The target is the Nudix hydrolase domain of NudC from Vibrio atlanticus, an enzyme that removes NAD caps from RNA. The site spans strands and loops, with hydrophobic side chains bordered by acidic and basic ones.

The target sequence is: PRIFPCIIVAVRNDNKILLAQHPRHKTGMYTVIAGFLEVGETLEQCVAREVKEETGIDVSNIRYFGSQPWAFPSSMMMAFLADYAGGTLKPDYSELSDAQWFDVTSLPDVAPVGTIARQLIENT

The binder is a nanobody (VHH) that starts as: EVQLVESGGGLVQPGGSLTLSCAASGFTFSRSAMAWYRQAPGKKRELVAYIGSRGGIYYMDSVKGRFTISRDNAKNSVYLQMNSLRAEDTAVYYCAKLTLVLGDSGWDPVDYWGQGTLVTVSS

Predicted starting complex, target first:
Amino acid sequence: PRIFPCIIVAVRNDNKILLAQHPRHKTGMYTVIAGFLEVGETLEQCVAREVKEETGIDVSNIRYFGSQPWAFPSSMMMAFLADYAGGTLKPDYSELSDAQWFDVTSLPDVAPVGTIARQLIENT
Amino acid sequence: EVQLVESGGGLVQPGGSLTLSCAASGFTFSRSAMAWYRQAPGKKRELVAYIGSRGGIYYMDSVKGRFTISRDNAKNSVYLQMNSLRAEDTAVYYCAKLTLVLGDSGWDPVDYWGQGTLVTVSS
């Protein structure tokens, strides 16, 4: 079977977590950064690239959290944790409605309980 | 507003060739992965070919060696060159903009679909 690797990543800066909102799913929900692996990069390089492209943020200490297979299409979601390492938040509004640092004690509406995105948010 | 407009479909004999085009607007095309899917009557829509923003390419096994996906970021367009067409390639072909979007039931890799273009391979 063919599998399209993709990443999701929770980025932490002290007591804050980087979350983004996508315009197509206008439920008010924020979630972690996600993207597809490209040719010639490692999963960690993909994490750094996607965070930088979508938000302007540099990251360090990228570490594997877990994985979740999808049946639609054949995808493998690879979850990571990362730390803020620089850059000024500059959301890519061509892809996102918003991106912000949220205090982990005052989160917006986020992914449903039980999803790997929610688990990432809870374990940052 | 995101728009994906396919063209180039039509009737062709077995062994023939067609080039499908997809003109994209309303998003940063150069940063998006794109794909072609197809749906034959009575069958599920299936991935045909994928092209990443940095040029990574995948094909389904049955079209590998016959179809070529490409993109032109200056024209915001993605193409599917289809050679050595067979009757089983008959389907509506859809251009797709890919992204990972959280929905109520999990992540969906297809962000937007085009309207589709019909390819009929028949004697």
């Amino acid at each position: 079977p063919r599998i399209f690797p993709c990443i999701i990543v929770a980025v932490r800066n002290d007591n804050k977590i980087l979350l983004a909102q996508h315009p197509r799913h206008k439920t008010g929900m924020y979630t972690v950064i996600a993207g597809f692996l490209e040719v010639g990069e490692t999963l960690e390089q993909c994490v750094a690239r996607e965070v930088k492209e979508e938000t302007g943020i540099d990251v360090s200490n990228i570490r594997y959290f877990g994985s979740q297979p999808w049946a639609f299409p054949s995808s493998m979601m690879m979850a990571f944790l990362a730390d803020y390492a620089g850059g000024t938040l500059k959301p890519d509004y061509s892809e996102l409605s918003d991106a912000q640092w949220f205090d982990v004690t005052s989160l917006p509406d986020v992914a449903p309980v039980g999803t790997i995105a929610r688990q990432l948010i809870e374990n940052t | 507003e995101v728009q994906l407009v396919e063209s180039g479909g039509g009737l062709v004999q077995p062994g023939g060739s067609l080039t499908l085009s997809c003109a994209a607007s309303g998003f940063t095309f150069s940063r998006s992965a794109m794909a072609w899917y197809r749906q034959a009557p009575g069958k599920k829509r299936e991935l045909v070919a994928y092209i990443g923003s940095r040029g990574g390419i995948y094909y389904m096994d049955s079209v590998k060696g016959r179809f070529t996906i490409s993109r032109d970021n200056a024209k915001n367009s993605v193409y599917l060159q289809m050679n050595s067409l067979r009757a089983e390639d008959t389907a509506v072909y859809y251009c797709a903009k890919l992204t990972l979007v959280l929905g109520d039931s999990g992540w969906d890799p297809v962000d937007y679909w085009g309207q589709g273009t019909l390819v009929t391979v028949s004697s």

All structures and all shifts in binding described here are computed predictions, and no measurement has confirmed them. Numbering runs sequentially along each chain and follows no antibody scheme. Target residues are marked as such, and the rest belong to the binder. Each variant is made from, and compared with, the best design so far, called the working design.

Is it true that Arg31His, Trp107Tyr and Asp111Gly together would leave binding unaffected?

No, binding is predicted to drop, so the starting design stays. In that design, Arg31 in CDR1 forms a salt bridge with target Asp92. In CDR3, Trp107 rests against target Trp70 and Met77, and Asp111 pairs with target Arg24. The variant cannot be placed reliably on the target, so its contacts are unknown and no single edit can be blamed.

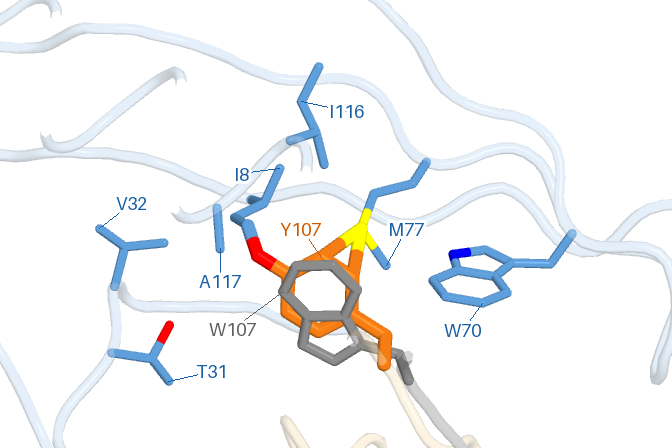
Trp107Tyr is shown near target Ile8, Trp70 and Met77, with the old side chain gray, the new one orange and target residues blue. In every panel, a dashed line is a polar contact in that particular model; the text follows the consensus of the predictions, so the two can differ.

Which tag fits the Gly56Thr variant: better, worse or tie?

Better, by prediction, and it becomes the working design. Gly56 in CDR2 only grazes target Glu38 and Val39. Threonine lies against both, hydrogen bonding to target Glu38 and to the backbone of target Val39. Its hydroxyl and methyl groups seem to suit this partly acidic, partly hydrophobic loop, outweighing the loss of Arg54's salt bridge with target Glu41.

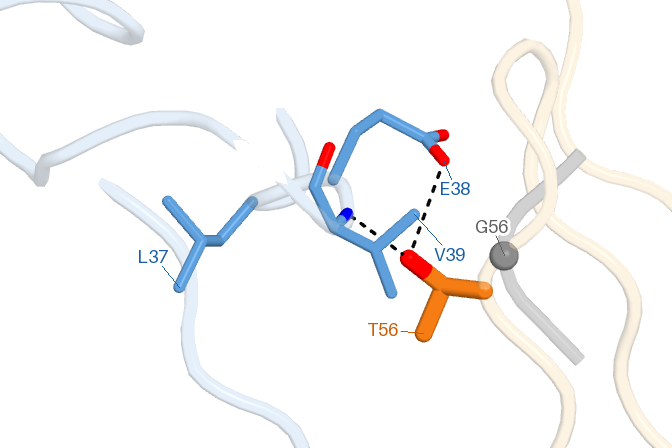
Gly56Thr is shown beside target Leu37, Glu38 and Val39.

If we introduce Ala33Gly and Pro109Val, should we expect the binder to improve?

No, expect no meaningful change, and neither edit is kept. In CDR1, glycine gives up a faint contact with target Phe36. In CDR3, valine keeps proline's contact with target Phe72 and adds target Phe36 and Trp70. Leu98 meanwhile leaves target Phe36, so the hydrophobic gains and losses may cancel.

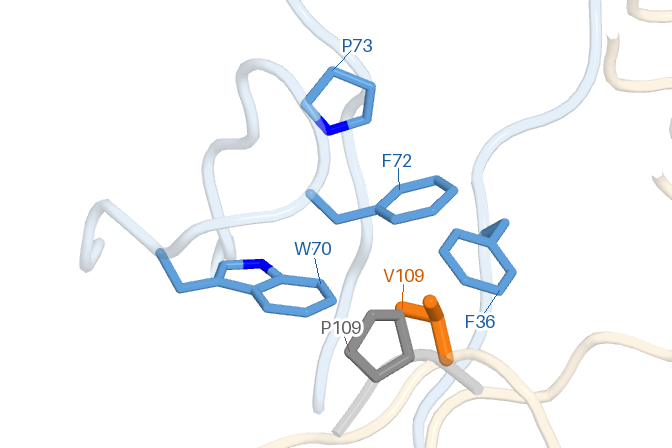
Pro109Val is shown with target Phe36, Trp70, Phe72 and Pro73.

What is the verdict on Gly106Ile with Trp107Ile: tighter, looser or the same binding?

The same, as modelled, so the working design stands. Ile106 finds no lasting partner. Ile107 holds target Trp70 and Met77 but loses tryptophan's reach to target Ile8, Thr31 and Ala34. Leu102 picks up target Ile8, which may partly compensate.

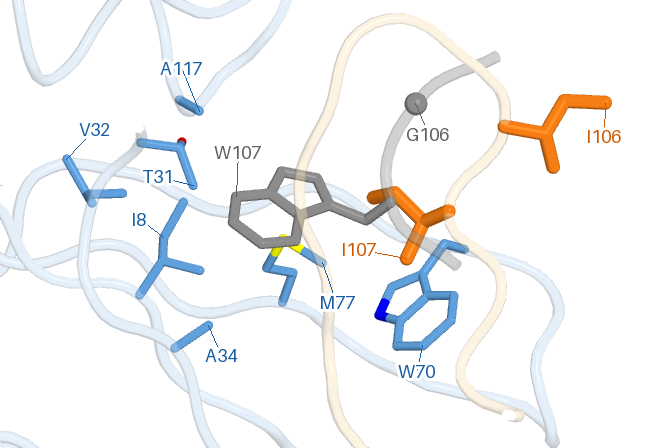
Gly106Ile and Trp107Ile appear among target Ile8, Thr31, Trp70 and Met77.

Is the variant with Ser32Asn and Arg54Tyr worse at binding than the working design?

Yes, it is predicted to be worse and is set aside. Asn32 in CDR1 preserves serine's hydrogen bond to target Glu95. Tyr54 in CDR2 removes a positive charge near target Arg49 and hydrogen bonds to target Glu53. Those contacts look favorable and do not explain the decline, though losses elsewhere, including Thr56's backbone bond to target Glu38, may contribute.

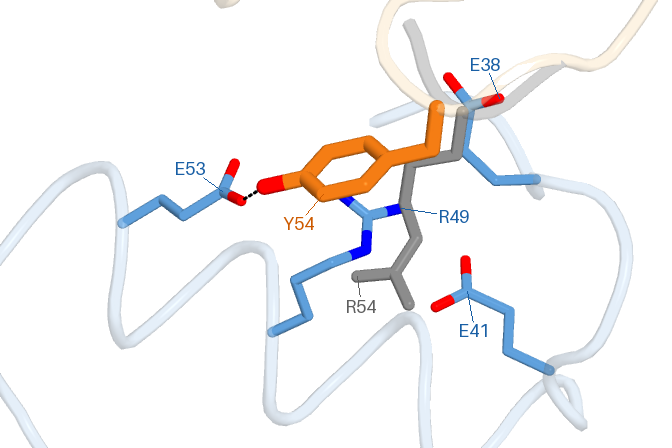
Arg54Tyr is shown with target Glu38, Glu41, Arg49 and Glu53.

Would Trp107Ile with Pro109Ile leave binding unaffected?

No, computed binding falls, and the pair is dropped. Ile107 gains a backbone hydrogen bond to target Trp70 but gives up target Ile8, Thr31 and Ala34. Ile109 trades target Phe72 for target Phe36 and Pro73. Since Ile107 is tolerated alongside Ile106, the cost may lie in how these particular side chains fit the loop together.

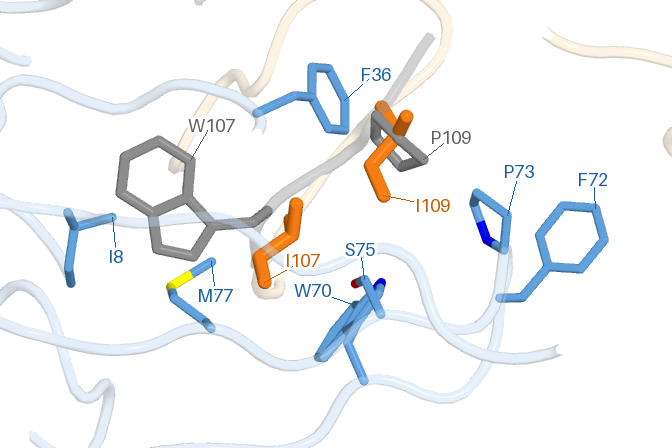
Trp107Ile and Pro109Ile are drawn with target Phe36, Trp70, Phe72 and Pro73.

Does Lys97Tyr rate as better, worse or a tie?

Worse, in the prediction, so lysine stays. At the base of CDR3, Lys97 forms a salt bridge with target Glu95, which tyrosine hardly reaches. Ser32 also loses its hydrogen bond to that glutamate, and Thr56 its backbone bond to target Glu38. The bulky ring may unsettle its surroundings, so the missing charge need not be the cause.

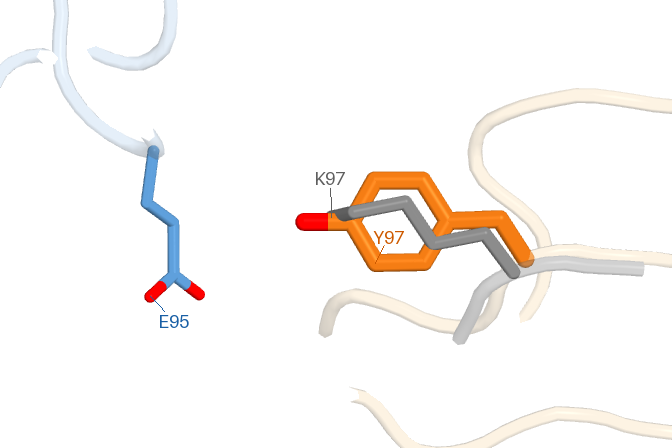
Lys97Tyr is shown beside target Glu95.

Should we expect an improvement from Phe27Ala, Arg31Tyr and Arg54Trp?

No, expect a large decline, and none is kept. In the working design, Phe27 in CDR1 skims target Ser94 and Glu95, Arg31 engages target Glu53 and Asp92, and Arg54 lies along target Glu38 and Arg49. The variant has no trustworthy modelled position. Replacing both arginines with large rings may suit this mostly acidic surface poorly, but the edits cannot be separated.

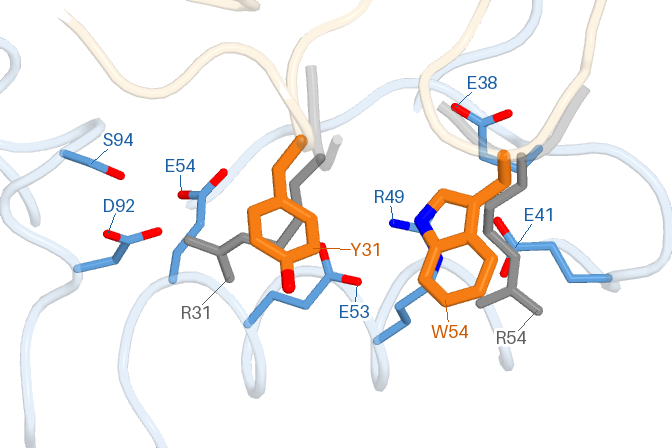
Arg31Tyr and Arg54Trp appear with target Glu38, Arg49, Glu53 and Asp92.

Do Arg31Ser and Gly52Lys give tighter, looser or the same binding?

Much looser, by prediction, and both are discarded. Serine cannot reproduce arginine's salt bridge to target Asp92, while lysine adds a long side chain where CDR2's glycine just brushes target Glu38. Crowding at position 52 is plausible despite the complementary charge, but the modelled complex is too uncertain to show it.

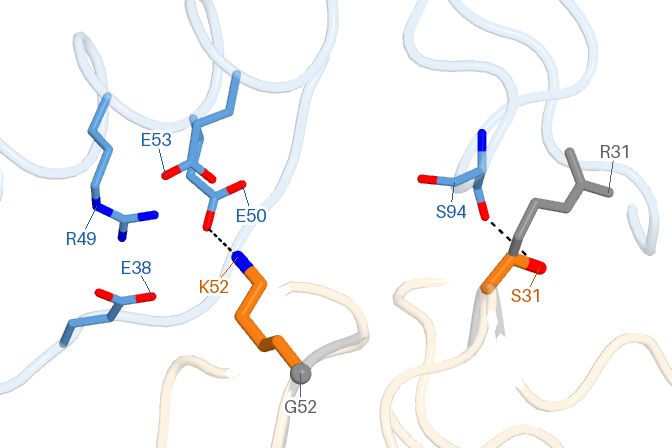
Arg31Ser and Gly52Lys are shown near target Glu38, Arg49 and Glu53, with the old binder laid onto the new pose.

Does the variant with Arg54Tyr and Trp107Leu bind less well than the working design?

Yes, it is modelled as worse and is not adopted. Tyr54 again adds a hydrogen bond to target Glu53. Leu107 touches target Trp70 and Ala71, abandoning target Ile8, Thr31, Ala34 and Met77. Withdrawal from that largely hydrophobic patch may hurt, although Tyr54 also appears in an earlier decline.

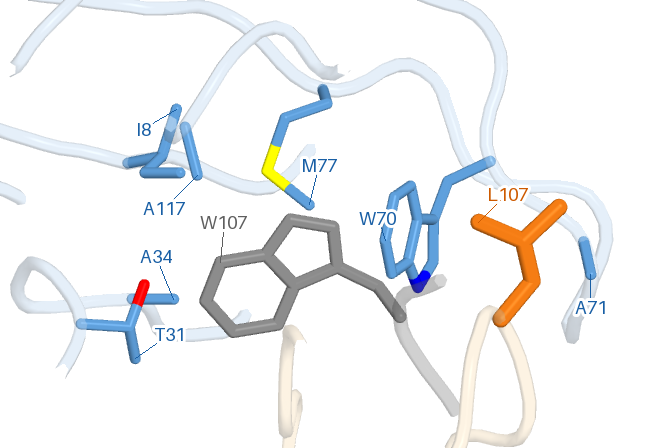
Trp107Leu is shown among target Ile8, Trp70, Ala71 and Met77.

Is it true that Arg31His, Leu102Gln and Asp111Ala would make no difference to binding?

No, binding is predicted to rise slightly, and all three join the working design. His31 keeps contact with target Glu53 but loses the salt bridge to target Asp92. Gln102 in CDR3 retains leucine's contacts, lies against target His25 and Met29, and hydrogen bonds to target Thr31. Binder Ala111 keeps the backbone bond to target Arg24, loses a bond to target His22 and removes a negative charge near target Glu95. The new polar contact and reduced repulsion may together outweigh the losses.

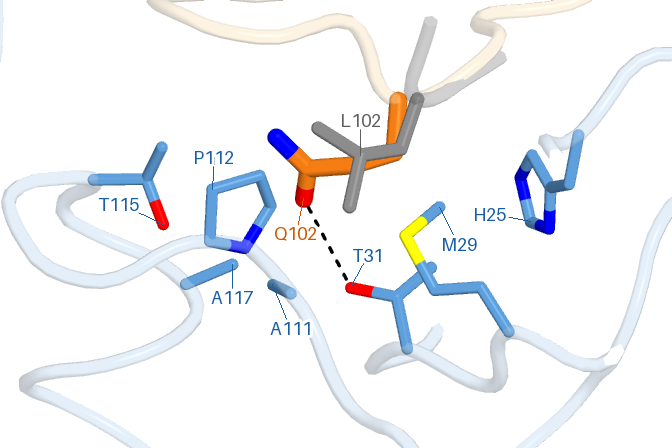
Leu102Gln is drawn with target His25, Met29, Thr31 and Ala111.

How should the Thr99Met variant be tagged: better, worse or tie?

A predicted tie, so threonine remains at this CDR3 position. Methionine keeps the contact with target His22 and extends to target Glu95 and Leu96. However, Leu98 leaves target Phe36 and Phe72, and Gln102 loses its hydrogen bond to target Thr31, perhaps offsetting the longer reach.

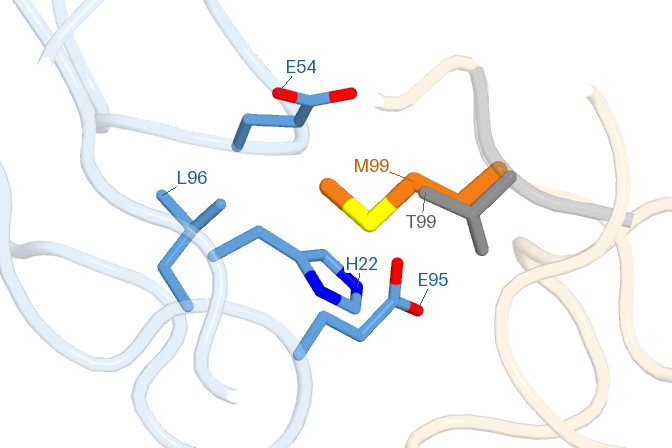
Thr99Met is shown with target His22, Glu95 and Leu96.

If we introduce Lys97Leu, should the binder improve?

No, expect essentially no change, and the edit is left out. Leucine loses the salt bridge to target Glu95 and makes no stable contact of its own, while Ser32 regains its hydrogen bond to that glutamate. The bridge therefore seems dispensable here, which suggests that tyrosine's shape matters in the earlier decline.

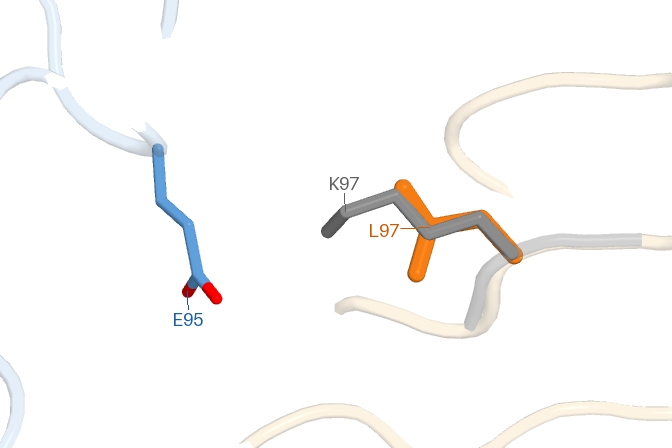
Lys97Leu is shown beside target Glu95.

What is the verdict on Trp107Phe with Pro109Ile: tighter, looser or the same?

Far tighter, as predicted, and both enter the working design. Phe107 lets go of target Trp70 but still covers target Ile8, Thr31, Val32, Ala34 and Met77, and its backbone bonds to that of target Ser75. Ile109 exchanges target Phe72 for target Phe4, Phe36 and Ser75, and bonds backbone to backbone with target Pro73. Thr99 and Ser105 gain hydrogen bonds to target His22 and Gln68, respectively.

The smaller ring may fill the hydrophobic patch while letting CDR3 settle against the target's main chain. Ile109 paired with Ile107 fares worse in an earlier working design, so the combination probably matters.

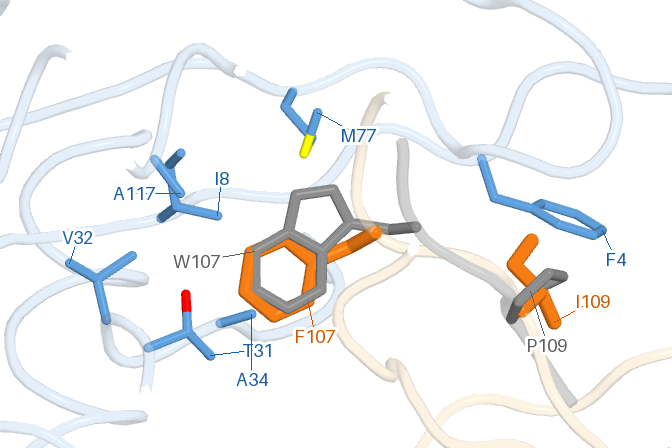
Trp107Phe and Pro109Ile appear among target Phe4, Ile8, Ala34 and Met77.

Is the Tyr58Glu variant worse at binding than the working design?

Yes, the prediction is worse, and tyrosine stays. Tyr58 in CDR2 rests against target Arg2. Glutamate forms no salt bridge there and touches target Pro1 instead, while Leu47 in the framework loses target Phe4. A broad ring may serve this edge of the site better than an opposite charge.

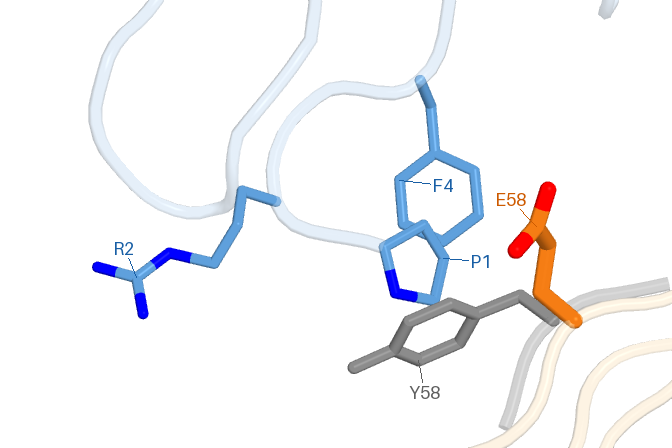
Tyr58Glu is shown with target Pro1, Arg2 and Phe4.

Would His31Ser with Tyr59Asp leave binding unaffected?

Yes, predicted binding is essentially unaffected, and neither edit is carried forward. Serine weakens histidine's contact with target Glu53, and Asp59 in CDR2 loses tyrosine's marginal contact with target Arg2. Neither side chain seems to bear much load. Serine's tolerance here also casts suspicion on Gly52Lys in the earlier pairing.

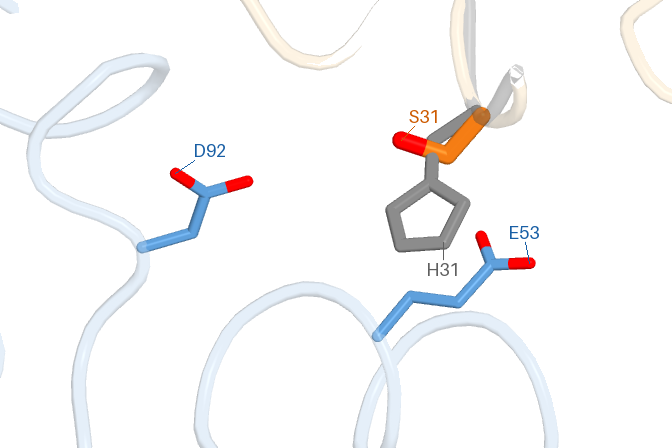
His31Ser is drawn near target Glu53 and Asp92.

Is Val101Gln better, worse or a tie?

Worse, as computed, so valine is retained. Val101 in CDR3 nestles against target His22, Arg24 and His25, whereas glutamine touches only the first. Further away, Leu47 and Tyr50 both lose target Phe4. A compact, branched side chain seems to fit this target loop better than a flexible, polar one.

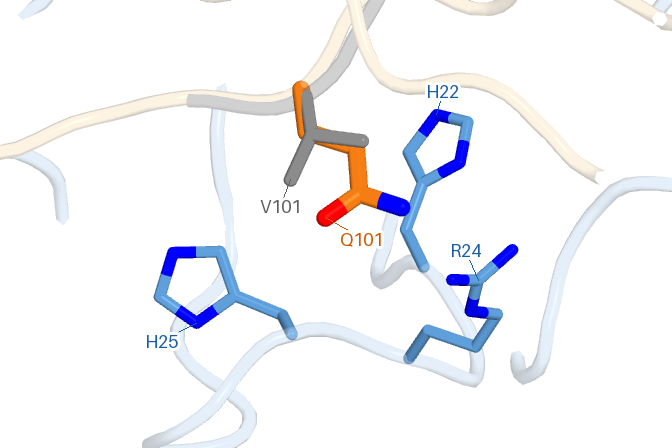
Val101Gln is shown with target His22, Arg24 and His25.

Should we expect Val101Tyr with Gln102His to improve the binder?

No, expect a steep decline, and the pair is rejected. Tyr101 hydrogen bonds to target His25 and reaches target Thr31 but leaves target Arg24. His102 moves onto target Ile8, Thr115, Ile116 and Ala117. The whole binder shifts, separating Thr28 from target Asp92, Ala33 from target Phe36 and Leu47 from target Phe4. The rings may win local contacts at the expense of the overall fit.

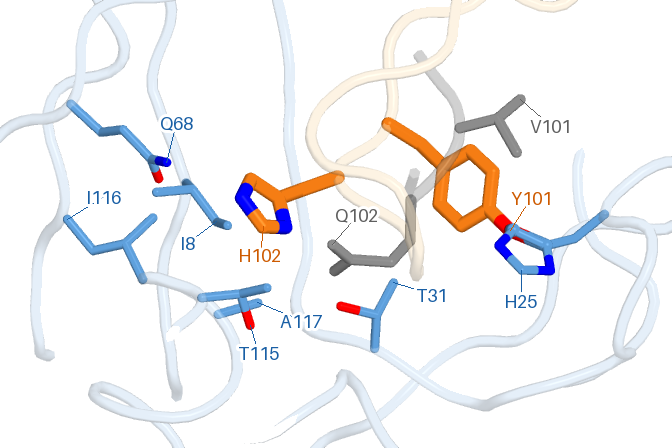
Val101Tyr and Gln102His appear with target Ile8, His25, Thr31 and Thr115.

Do Tyr50Val and Ala111Asp make binding tighter, looser or the same?

Looser, by prediction, so the working design is unchanged. Val50 in CDR2 loses tyrosine's contact with target Phe4. Asp111 gains a salt bridge to target Arg24 but puts negative charge back near target Glu95. Lost aromatic packing, renewed repulsion or both could be responsible.

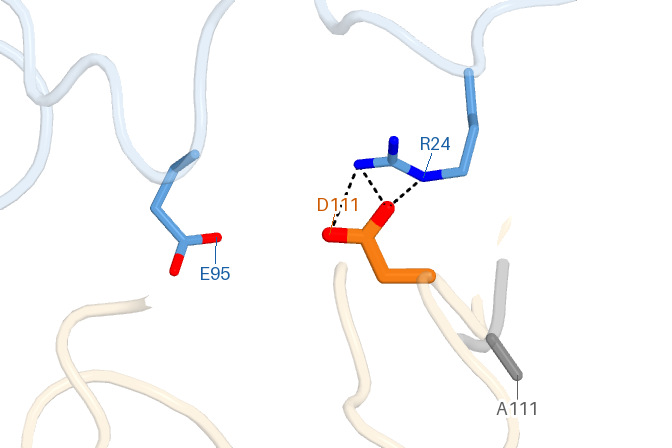
Ala111Asp is shown near target Arg24 and Glu95, with the old binder laid onto the new pose.

Which design comes out best overall?

It carries Arg31His, Gly56Thr, Leu102Gln, Trp107Phe, Pro109Ile and Asp111Ala. It is predicted to bind far better than the starting design, and its interface is modelled with confidence.

Its sequence is: EVQLVESGGGLVQPGGSLTLSCAASGFTFSHSAMAWYRQAPGKKRELVAYIGSRGTIYYMDSVKGRFTISRDNAKNSVYLQMNSLRAEDTAVYYCAKLTLVQGDSGFDIVAYWGQGTLVTVSS

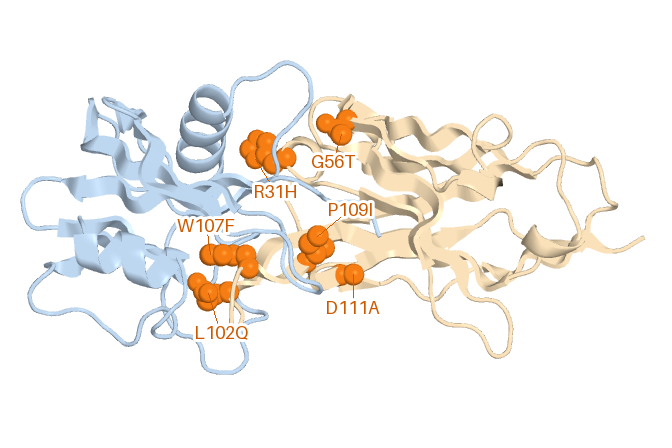
The whole final complex shows the target in pale blue and the binder in pale orange, with side chains that differ from the start as orange spheres.

What does this target want from a binder?

The predictions favor a CDR3 that covers the hydrophobic strands and bonds to the adjoining backbone. Phe107 and Ile109 do this as a pair, between them meeting target Phe4, Ile8, Phe36 and Met77, while Leu98 and Leu100 also contact target Phe36. Compact Val101 suits the loop around target His22, and polar Gln102 with uncharged Ala111 belongs to a slightly favored combination. In CDR2, the predictions favor a small hydrogen bonding residue, Thr56, beside target Glu38, with aromatic Tyr50 and Tyr58 against target Phe4 and Arg2. Salt bridges from positions 31 and 97 appear optional.

The predictions disfavor tyrosine at 97, glutamate at 58 and larger side chains at 101. Less certainly, because the edits come in groups, they also argue against rings at 54, lysine at 52 and an acid at 111, and aliphatic replacements at 107 bring no gain. An added contact is not enough by itself, since variants that gain one often give up others across the interface.